# Side-chain swaps in a minibinder against a SMI1/KNR4 family protein

The target surface covered by the binder was a patch of β-strands bordered by loops and helices, with a mixture of aromatic, aliphatic, polar and charged side chains. It belonged to a SMI1/KNR4 family (SUKH-1) protein from Bacillota, and the sequence used may represent a single domain.

Target sequence: MEMKEMFKEFDFNEKPKKVITVINGLNLPDDYLAFISKHNGGEGPLGENNYGRFYKIEELEAINEEYDVQNSWPGYVVIGGIDDVLWAYNPEKKVYCQIDSCNTDEDAYYTISNNFEEFLIKMDGELAD

Starting sequence of the 68-residue minibinder: SRFLRKMAEWIIKKMRENGLDPSRLIELLEQFERGELSEVEMAAANKEYLARVREAERENARLAELHQ

Predicted complex (target, then binder):
Amino acid sequence: MEMKEMFKEFDFNEKPKKVITVINGLNLPDDYLAFISKHNGGEGPLGENNYGRFYKIEELEAINEEYDVQNSWPGYVVIGGIDDVLWAYNPEKKVYCQIDSCNTDEDAYYTISNNFEEFLIKMDGELAD
Amino acid sequence: SRFLRKMAEWIIKKMRENGLDPSRLIELLEQFERGELSEVEMAAANKEYLARVREAERENARLAELHQ
Repeated sequence: MEMKEMFKEFDFNEKPKKVITVINGLNLPDDYLAFISKHNGGEGPLGENNYGRFYKIEELEAINEEYDVQNSWPGYVVIGGIDDVLWAYNPEKKVYCQIDSCNTDEDAYYTISNNFEEFLIKMDGELAD
Repeated sequence: SRFLRKMAEWIIKKMRENGLDPSRLIELLEQFERGELSEVEMAAANKEYLARVREAERENARLAELHQ
């Protein structure tokens, strides 16, 4: 599925007034920043099977504090999610993943992906299975 | 919130697409919009009904394969 089709029913926010590139000392990746600079996140369907939200860039610091991300999932920045599932990026590992916030085991991290487009495609594809 | 309402509306659409009756979720969404259902309760309802949609999608895919 192409990126345009992925977002066909997604409700984008307006462009951000300012793009923040570092959250809690962690660098956000260029492909996510390219996305957020055009549309400051949003919410809605993502492909055929997925639903969720990407937070506004100015909300990220507060969201990561609210979920206590630095202590619970060291090295990650949460950028979105749905229900108990968090969507995050690790700049040291250079991967996106889903995090099951109710799971304390090592398999809480899944849908490990090398870039933003792959992450979206994998999330939607795994829900079809 | 707006997120919970939009999520419920999407789940209702998915339920109809998969032959499930969305009447109860519609009623819960109406209660939520009137302030009679908490955000925690609405989120729990969305999670439960999404799980039912996922089960129906798996079953419908299995049945479609059997008719191939």

All structures were computed rather than measured, and the effect of each swap was deduced from how a model rated the predicted interface. Each variant was made from, and compared with, the best design so far, called the reference.

## The first helix and the strand surface

What phenylalanine in place of Met7 did to predicted binding was strengthen it. The starting design could not be placed reliably on the target. In the variant, Phe7 in the binder's first helix lay against target Tyr51 and Ile82 and made a backbone hydrogen bond to Tyr51. A rigid ring probably suited this hydrophobic strand surface better than flexible methionine. The variant became the reference.

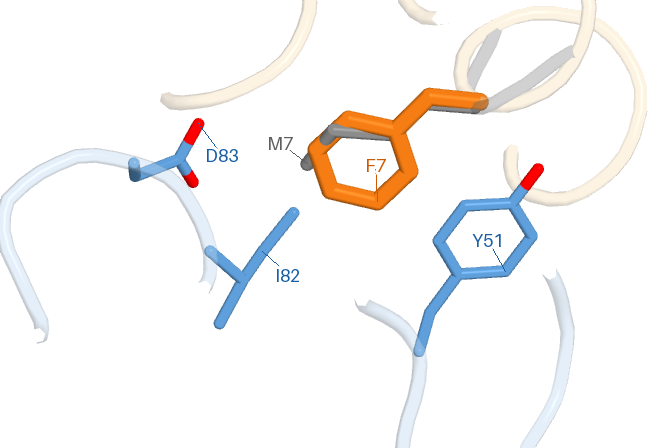
Phenylalanine (orange) in place of binder Met7 (gray), with target Tyr51, Ile82 and Asp83 in blue. Dashes in these pictures mark polar contacts in a single prediction; the text goes by what most predictions agree on, which may be fewer bonds.

The model indicated that methionine in place of Lys6, together with arginine in place of Lys47, weakened the interface. In the reference, Lys6 formed a salt bridge with target Asp11, and Lys47 in the third helix formed one with target Asp84. The variant had no dependable pose, and the loss could not be assigned to either swap.

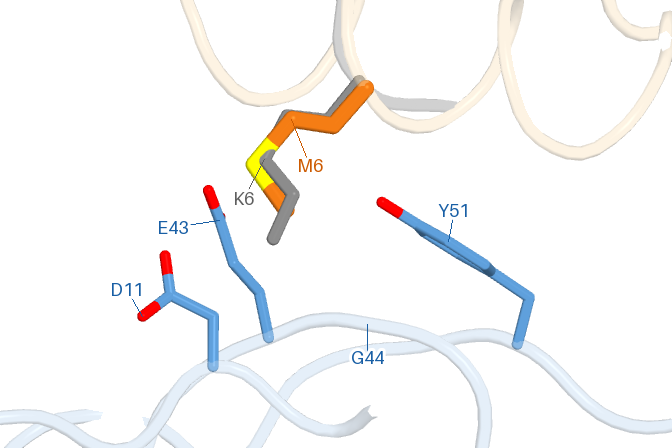
Methionine in place of binder Lys6, with target Asp11, Glu43, Gly44 and Tyr51.

With leucine in place of Phe7 and methionine in place of Trp10, contact with the target was expected to weaken greatly. Trp10, a helical turn from Phe7, had rested on target Pro45, Asn49, Asn50 and Tyr51. The model could no longer position the binder with confidence, suggesting that hydrophobic character alone was insufficient at one or both positions.

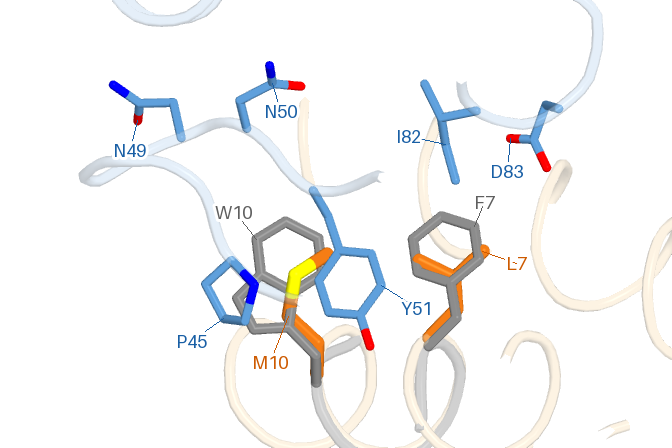
Leucine and methionine in place of binder Phe7 and Trp10, overlaid on the reference pose near target Pro45, Tyr51 and Ile82.

## Residues around the aromatic patch

The predicted effect of tyrosine in place of Ala43 was to weaken binding sharply. Ala43, in the third helix, had made no consistent contact with the target, and the variant's placement was uncertain. The large ring may have been hard to accommodate in this design, although no lost alanine contact explained the result.

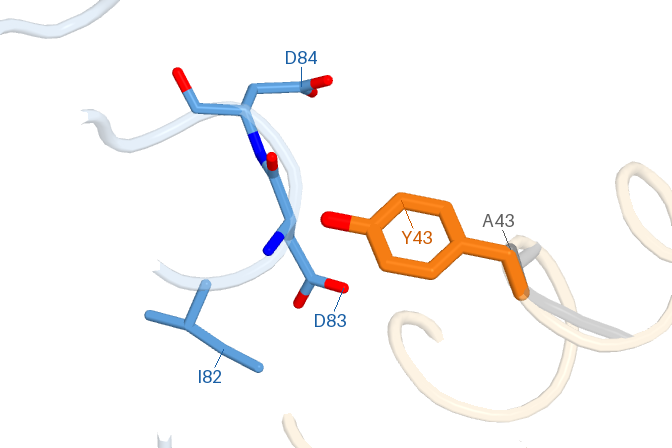
Tyrosine in place of binder Ala43, overlaid on the reference pose near target Ile82, Asp83 and Asp84.

According to the model, lysine in place of Arg2 left the interface about as it was. Arg2, in the binder's N-terminal loop, only grazed target Glu43, and lysine similarly brushed Asp11 and Glu43. Exchanging positive side chains at so loose a contact apparently mattered little, and the reference kept its arginine.

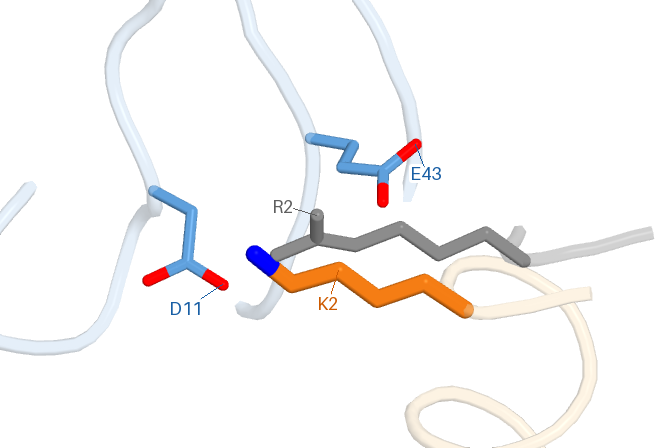
Lysine in place of binder Arg2, with target Asp11 and Glu43.

When glutamate was put in place of Lys13, predicted contact with the target became much weaker. Lys13, in the first helix, had formed a salt bridge with target Glu9, and the variant lacked a reliable pose. Reversing the charge probably turned an attraction into a repulsion.

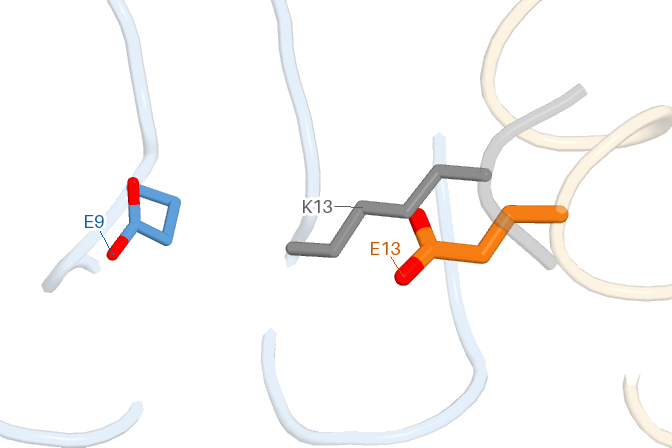
Glutamate in place of binder Lys13, with target Glu9.

What leucine in place of Phe7 and lysine in place of Trp10 did to modelled binding was weaken it severely. Both rings had packed against target Tyr51, and without them no clear binding mode emerged. Lysine was probably a poor substitute for the broad face of tryptophan, but its effect could not be separated from that of the leucine.

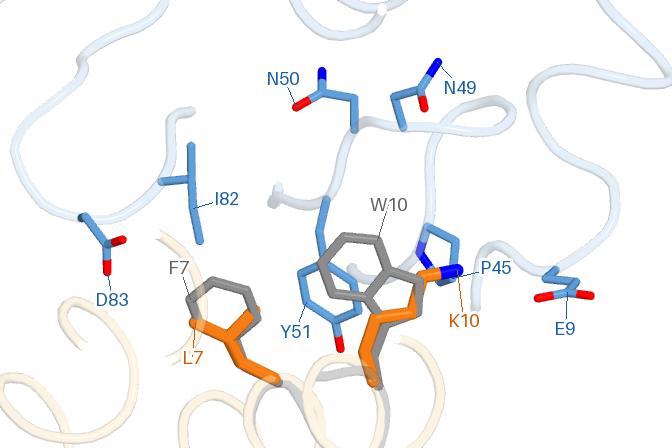
Leucine and lysine in place of binder Phe7 and Trp10, overlaid on the reference pose near target Glu9, Pro45, Tyr51 and Ile82.

The model reported a weaker interface with histidine in place of Lys6 and serine in place of Arg54. Lys6 had paired with target Asp11, while Arg54 in the third helix had hydrogen-bonded to the backbone of target Asn49 and leaned on Leu127. Serine was probably too short to do the same, but either swap could have left the binder without a settled position.

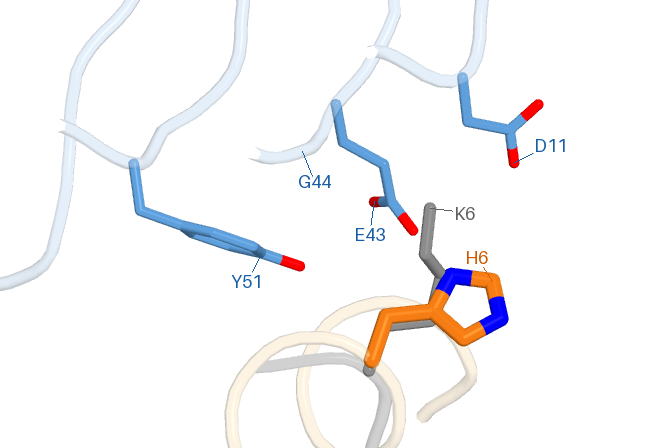
Histidine in place of binder Lys6, with target Asp11, Glu43, Gly44 and Tyr51.

With tryptophan in place of Arg54, the hold on the target was expected to loosen greatly. No trustworthy pose remained. Arginine offered both an aliphatic stem for target Leu127 and a polar tip for the Asn49 backbone, a combination that a rigid indole presumably could not reproduce.

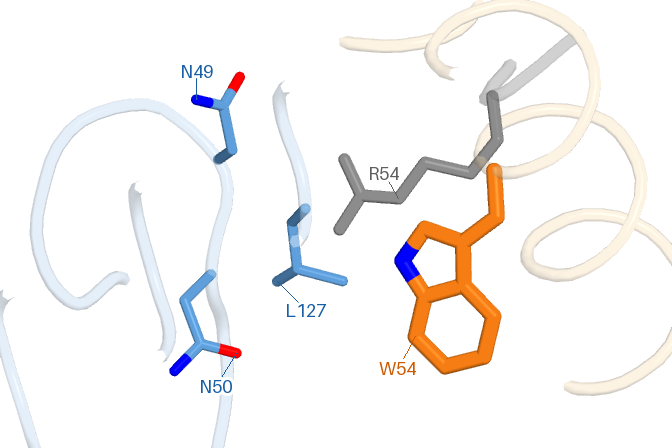
Tryptophan in place of binder Arg54, with target Asn49, Asn50 and Leu127.

## The N-terminal loop and the start of the first helix

The computed effect of isoleucine in place of Phe3 was weaker binding. Phe3, in the N-terminal loop, had spread across target Glu43, Tyr51, Arg53 and Ile82. The variant could not be docked with confidence, perhaps because a shorter, β-branched side chain covered these strand residues poorly.

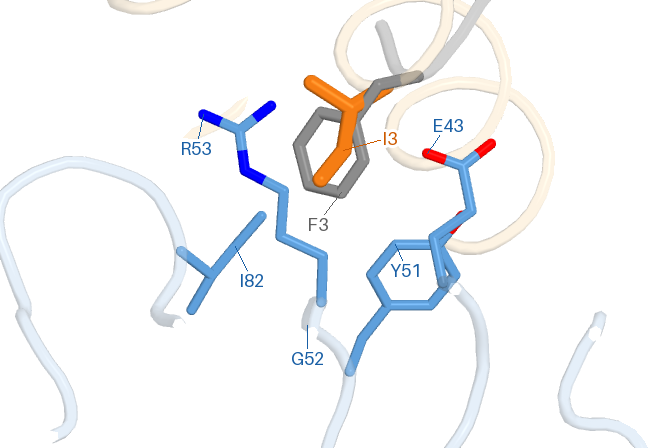
Isoleucine in place of binder Phe3, with target Glu43, Tyr51, Arg53 and Ile82.

The model indicated that tryptophan in place of Phe3 also weakened the interface. The binder's position was again uncertain. Aromatic character was evidently not enough, and the larger ring system may have fitted the site badly.

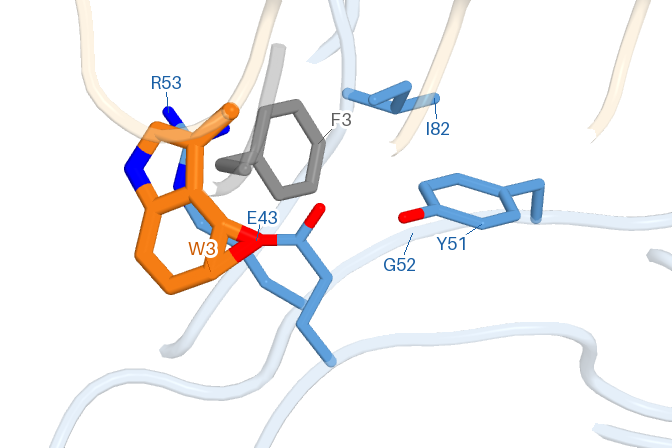
Tryptophan in place of binder Phe3, with target Glu43, Tyr51, Arg53 and Ile82.

When glycine was put in place of Lys6, contact with the target was predicted to strengthen. The salt bridge to target Asp11 disappeared, and Gly6 made a backbone hydrogen bond to target Tyr51. Glycine usually destabilizes a helix, but here the absence of a side chain may have allowed a closer approach, which methionine and histidine would not have offered. This variant, carrying Gly6 and Phe7, became the reference.

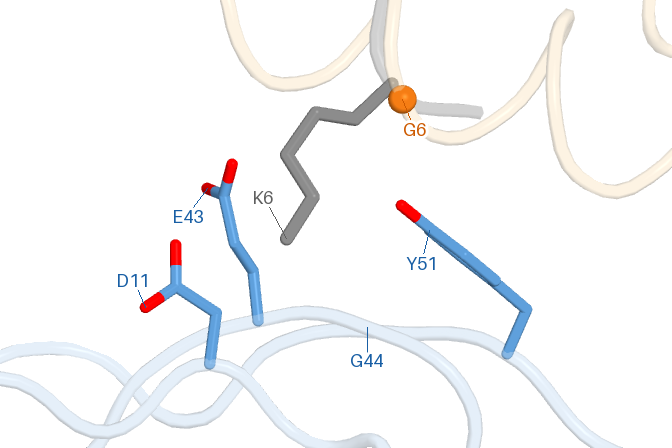
Glycine in place of binder Lys6, with target Asp11, Glu43, Gly44 and Tyr51.

## The acidic loop and the neighbouring strands

What tyrosine in place of Ala43 did to predicted binding in the new reference was, once more, weaken it greatly. Alanine had no stable contact, and the tyrosine only skimmed Asp83 and Asp84 in an acidic loop of the target. It added bulk with little packing, though these contacts did not explain the size of the loss.

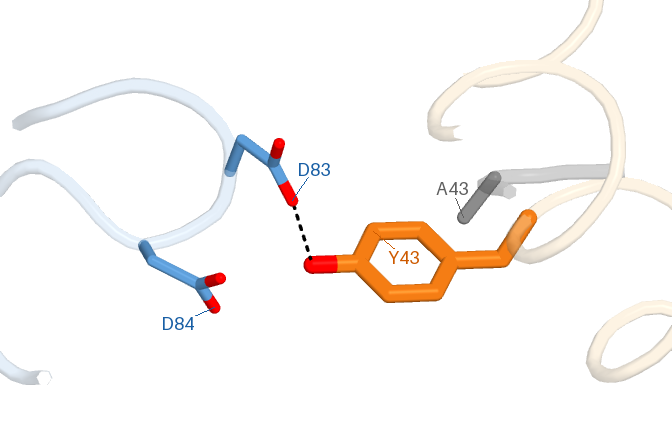
Tyrosine in place of binder Ala43, with target Asp83 and Asp84.

In the model, glutamine in place of Phe7 weakened the interface. Gln7 kept both the backbone hydrogen bond and the packing with target Tyr51, but lost the contact with Ile82. This suggested that part of the value of phenylalanine lay in spanning both residues with a nonpolar surface.

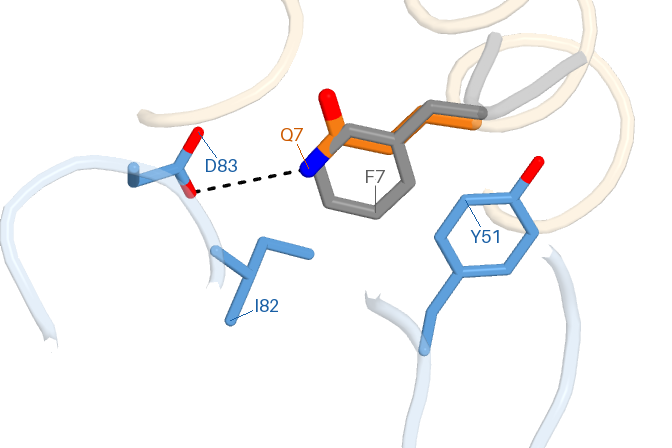
Glutamine in place of binder Phe7, with target Tyr51, Ile82 and Asp83.

With threonine in place of Phe7, contact was expected to weaken drastically. Unlike glutamine, threonine left the binder with no well-defined pose. Short, β-branched and less favourable in a helix, it probably could not replace the ring against target Tyr51 and Ile82.

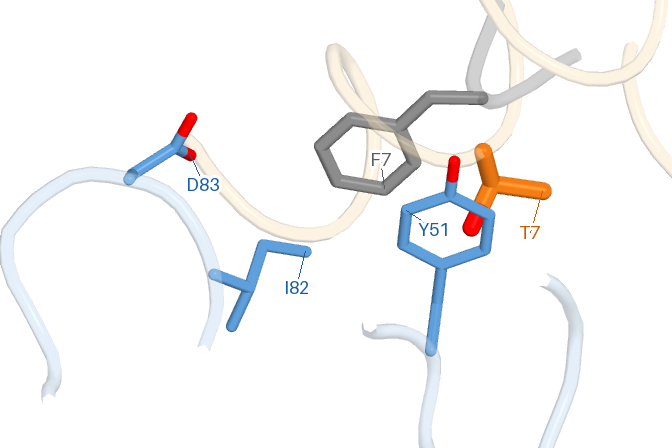
Threonine in place of binder Phe7, with target Tyr51, Ile82 and Asp83.

What leucine in place of Phe3 did to computed binding was leave it roughly as it was. Leu3 retained packing against target Glu43, Arg53 and Ile82 while giving up Tyr51 and Gly52. A ring therefore seemed dispensable here. Shape may have distinguished leucine from isoleucine and tryptophan, although those were tested before Gly6 was introduced. The reference kept Phe3.

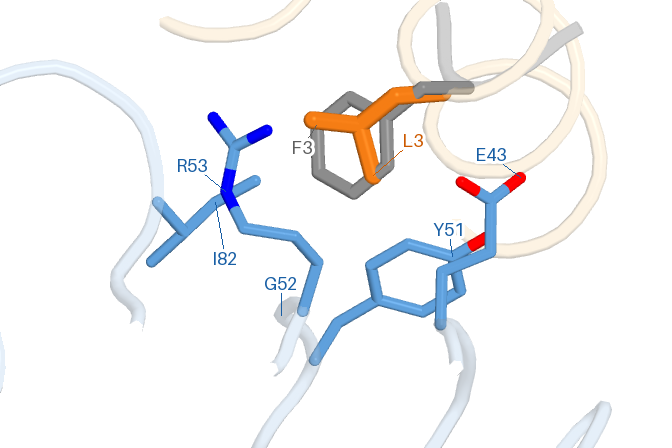
Leucine in place of binder Phe3, with target Glu43, Tyr51, Gly52, Arg53 and Ile82.

The model indicated that tyrosine in place of Lys47 weakened the interface severely. The salt bridge with target Asp84 gave way to a glancing contact with Asp83. A neutral ring presumably could not make up for a positive charge beside this acidic loop.

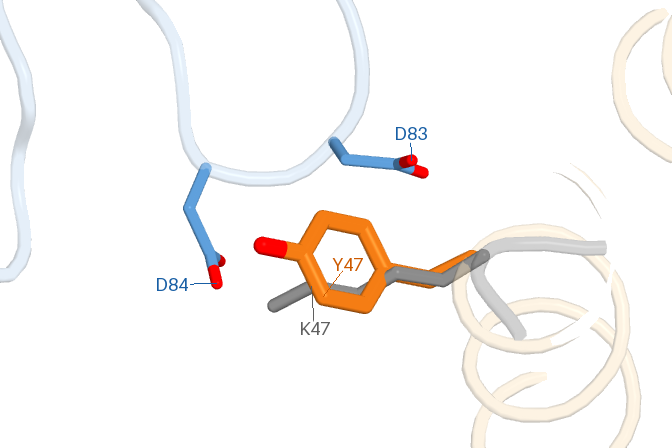
Tyrosine in place of binder Lys47, with target Asp83 and Asp84.

When tyrosine was put in place of Gly6, predicted contact with the target fell steeply. Gly6 had been close enough to target Tyr51 for a backbone hydrogen bond, whereas the variant could not be placed reliably. The result was consistent with there being little room for a side chain once the helix sat this close.

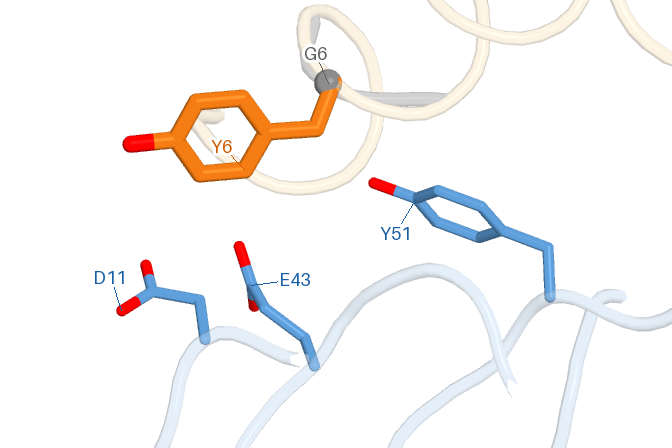
Tyrosine in place of binder Gly6, overlaid on the reference pose near target Asp11, Glu43 and Tyr51.

What tyrosine in place of both Leu25 and Ala43 did to predicted binding was strengthen it greatly. The binder shifted, and Tyr43 packed against target Asp83 and Asp84, where alanine had made no lasting contact. Binder Ser1 gained a backbone hydrogen bond to target Arg53, and binder Arg2 gained packing with Tyr67 and a hydrogen bond to Ser101. Binder Phe3 lost its contacts with target Glu43, Tyr51 and Gly52.

Position 25, in the second helix, had no steady contact with the target as either leucine or tyrosine. Yet Tyr43 alone had been strongly unfavourable in the same reference, so Tyr25 made the difference between those variants, perhaps by altering how the binder's helices packed together. The contacts did not establish that mechanism, and Tyr25 was never tested alone. Both swaps were carried forward.

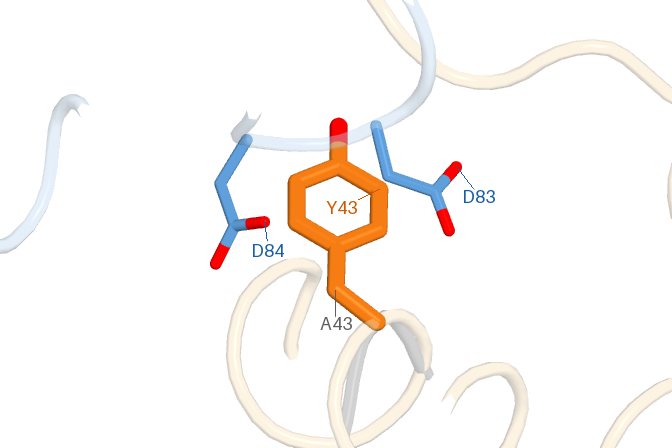
Tyrosine in place of binder Ala43, with the earlier binder overlaid on the variant's pose near target Asp83 and Asp84.

## The assembled interface

The best design overall combined Gly6, Phe7, Tyr25 and Tyr43. Its interface was modelled with confidence, and its predicted binding was far better than that of the starting design.

Final sequence: SRFLRGFAEWIIKKMRENGLDPSRYIELLEQFERGELSEVEMYAANKEYLARVREAERENARLAELHQ

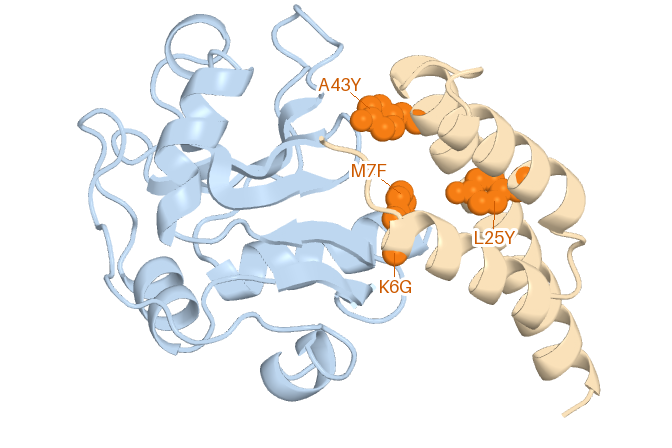
The whole final complex, with the target in pale blue, the binder in pale orange and the side chains that differ from the start as orange spheres.

The predictions favoured an aromatic centre on the binder's first helix, with Phe7 against target Tyr51, Ile82 and Asp83, and Trp10 against Asn49, Asn50 and Tyr51. Glycine was the preferred neighbour among the residues tried at position 6. The N-terminal loop extended this footprint, with binder Ser1, Arg2 and Leu4 all engaging target Arg53, and Arg2 also reaching Tyr67, Asp83 and Ser101.

Around that centre, the predictions favoured long, positively charged or hydrogen-bonding side chains. Binder Arg54 bonded to the backbone of target Asn49 and Leu127, Lys14 to the backbone of Glu48, and Asn46 to Asp83. Binder Lys13 and Lys47 had paired with target acids before the pose shifted, although neither was among the main final contacts. Against the acidic loop, Tyr43 was favoured only when accompanied by Tyr25.

The swaps to avoid, as predicted in the designs where they were tried, were polar residues at binder position 7, joint removal of the rings at 7 and 10, a bulky ring at 6, 47 or 54, a negative charge at 13, and isoleucine or tryptophan at 3. Overall, the predictions favoured a binder that laid aromatic rings closely over target Tyr51 and Ile82 and met the surrounding loops with hydrogen bonds and positive charge.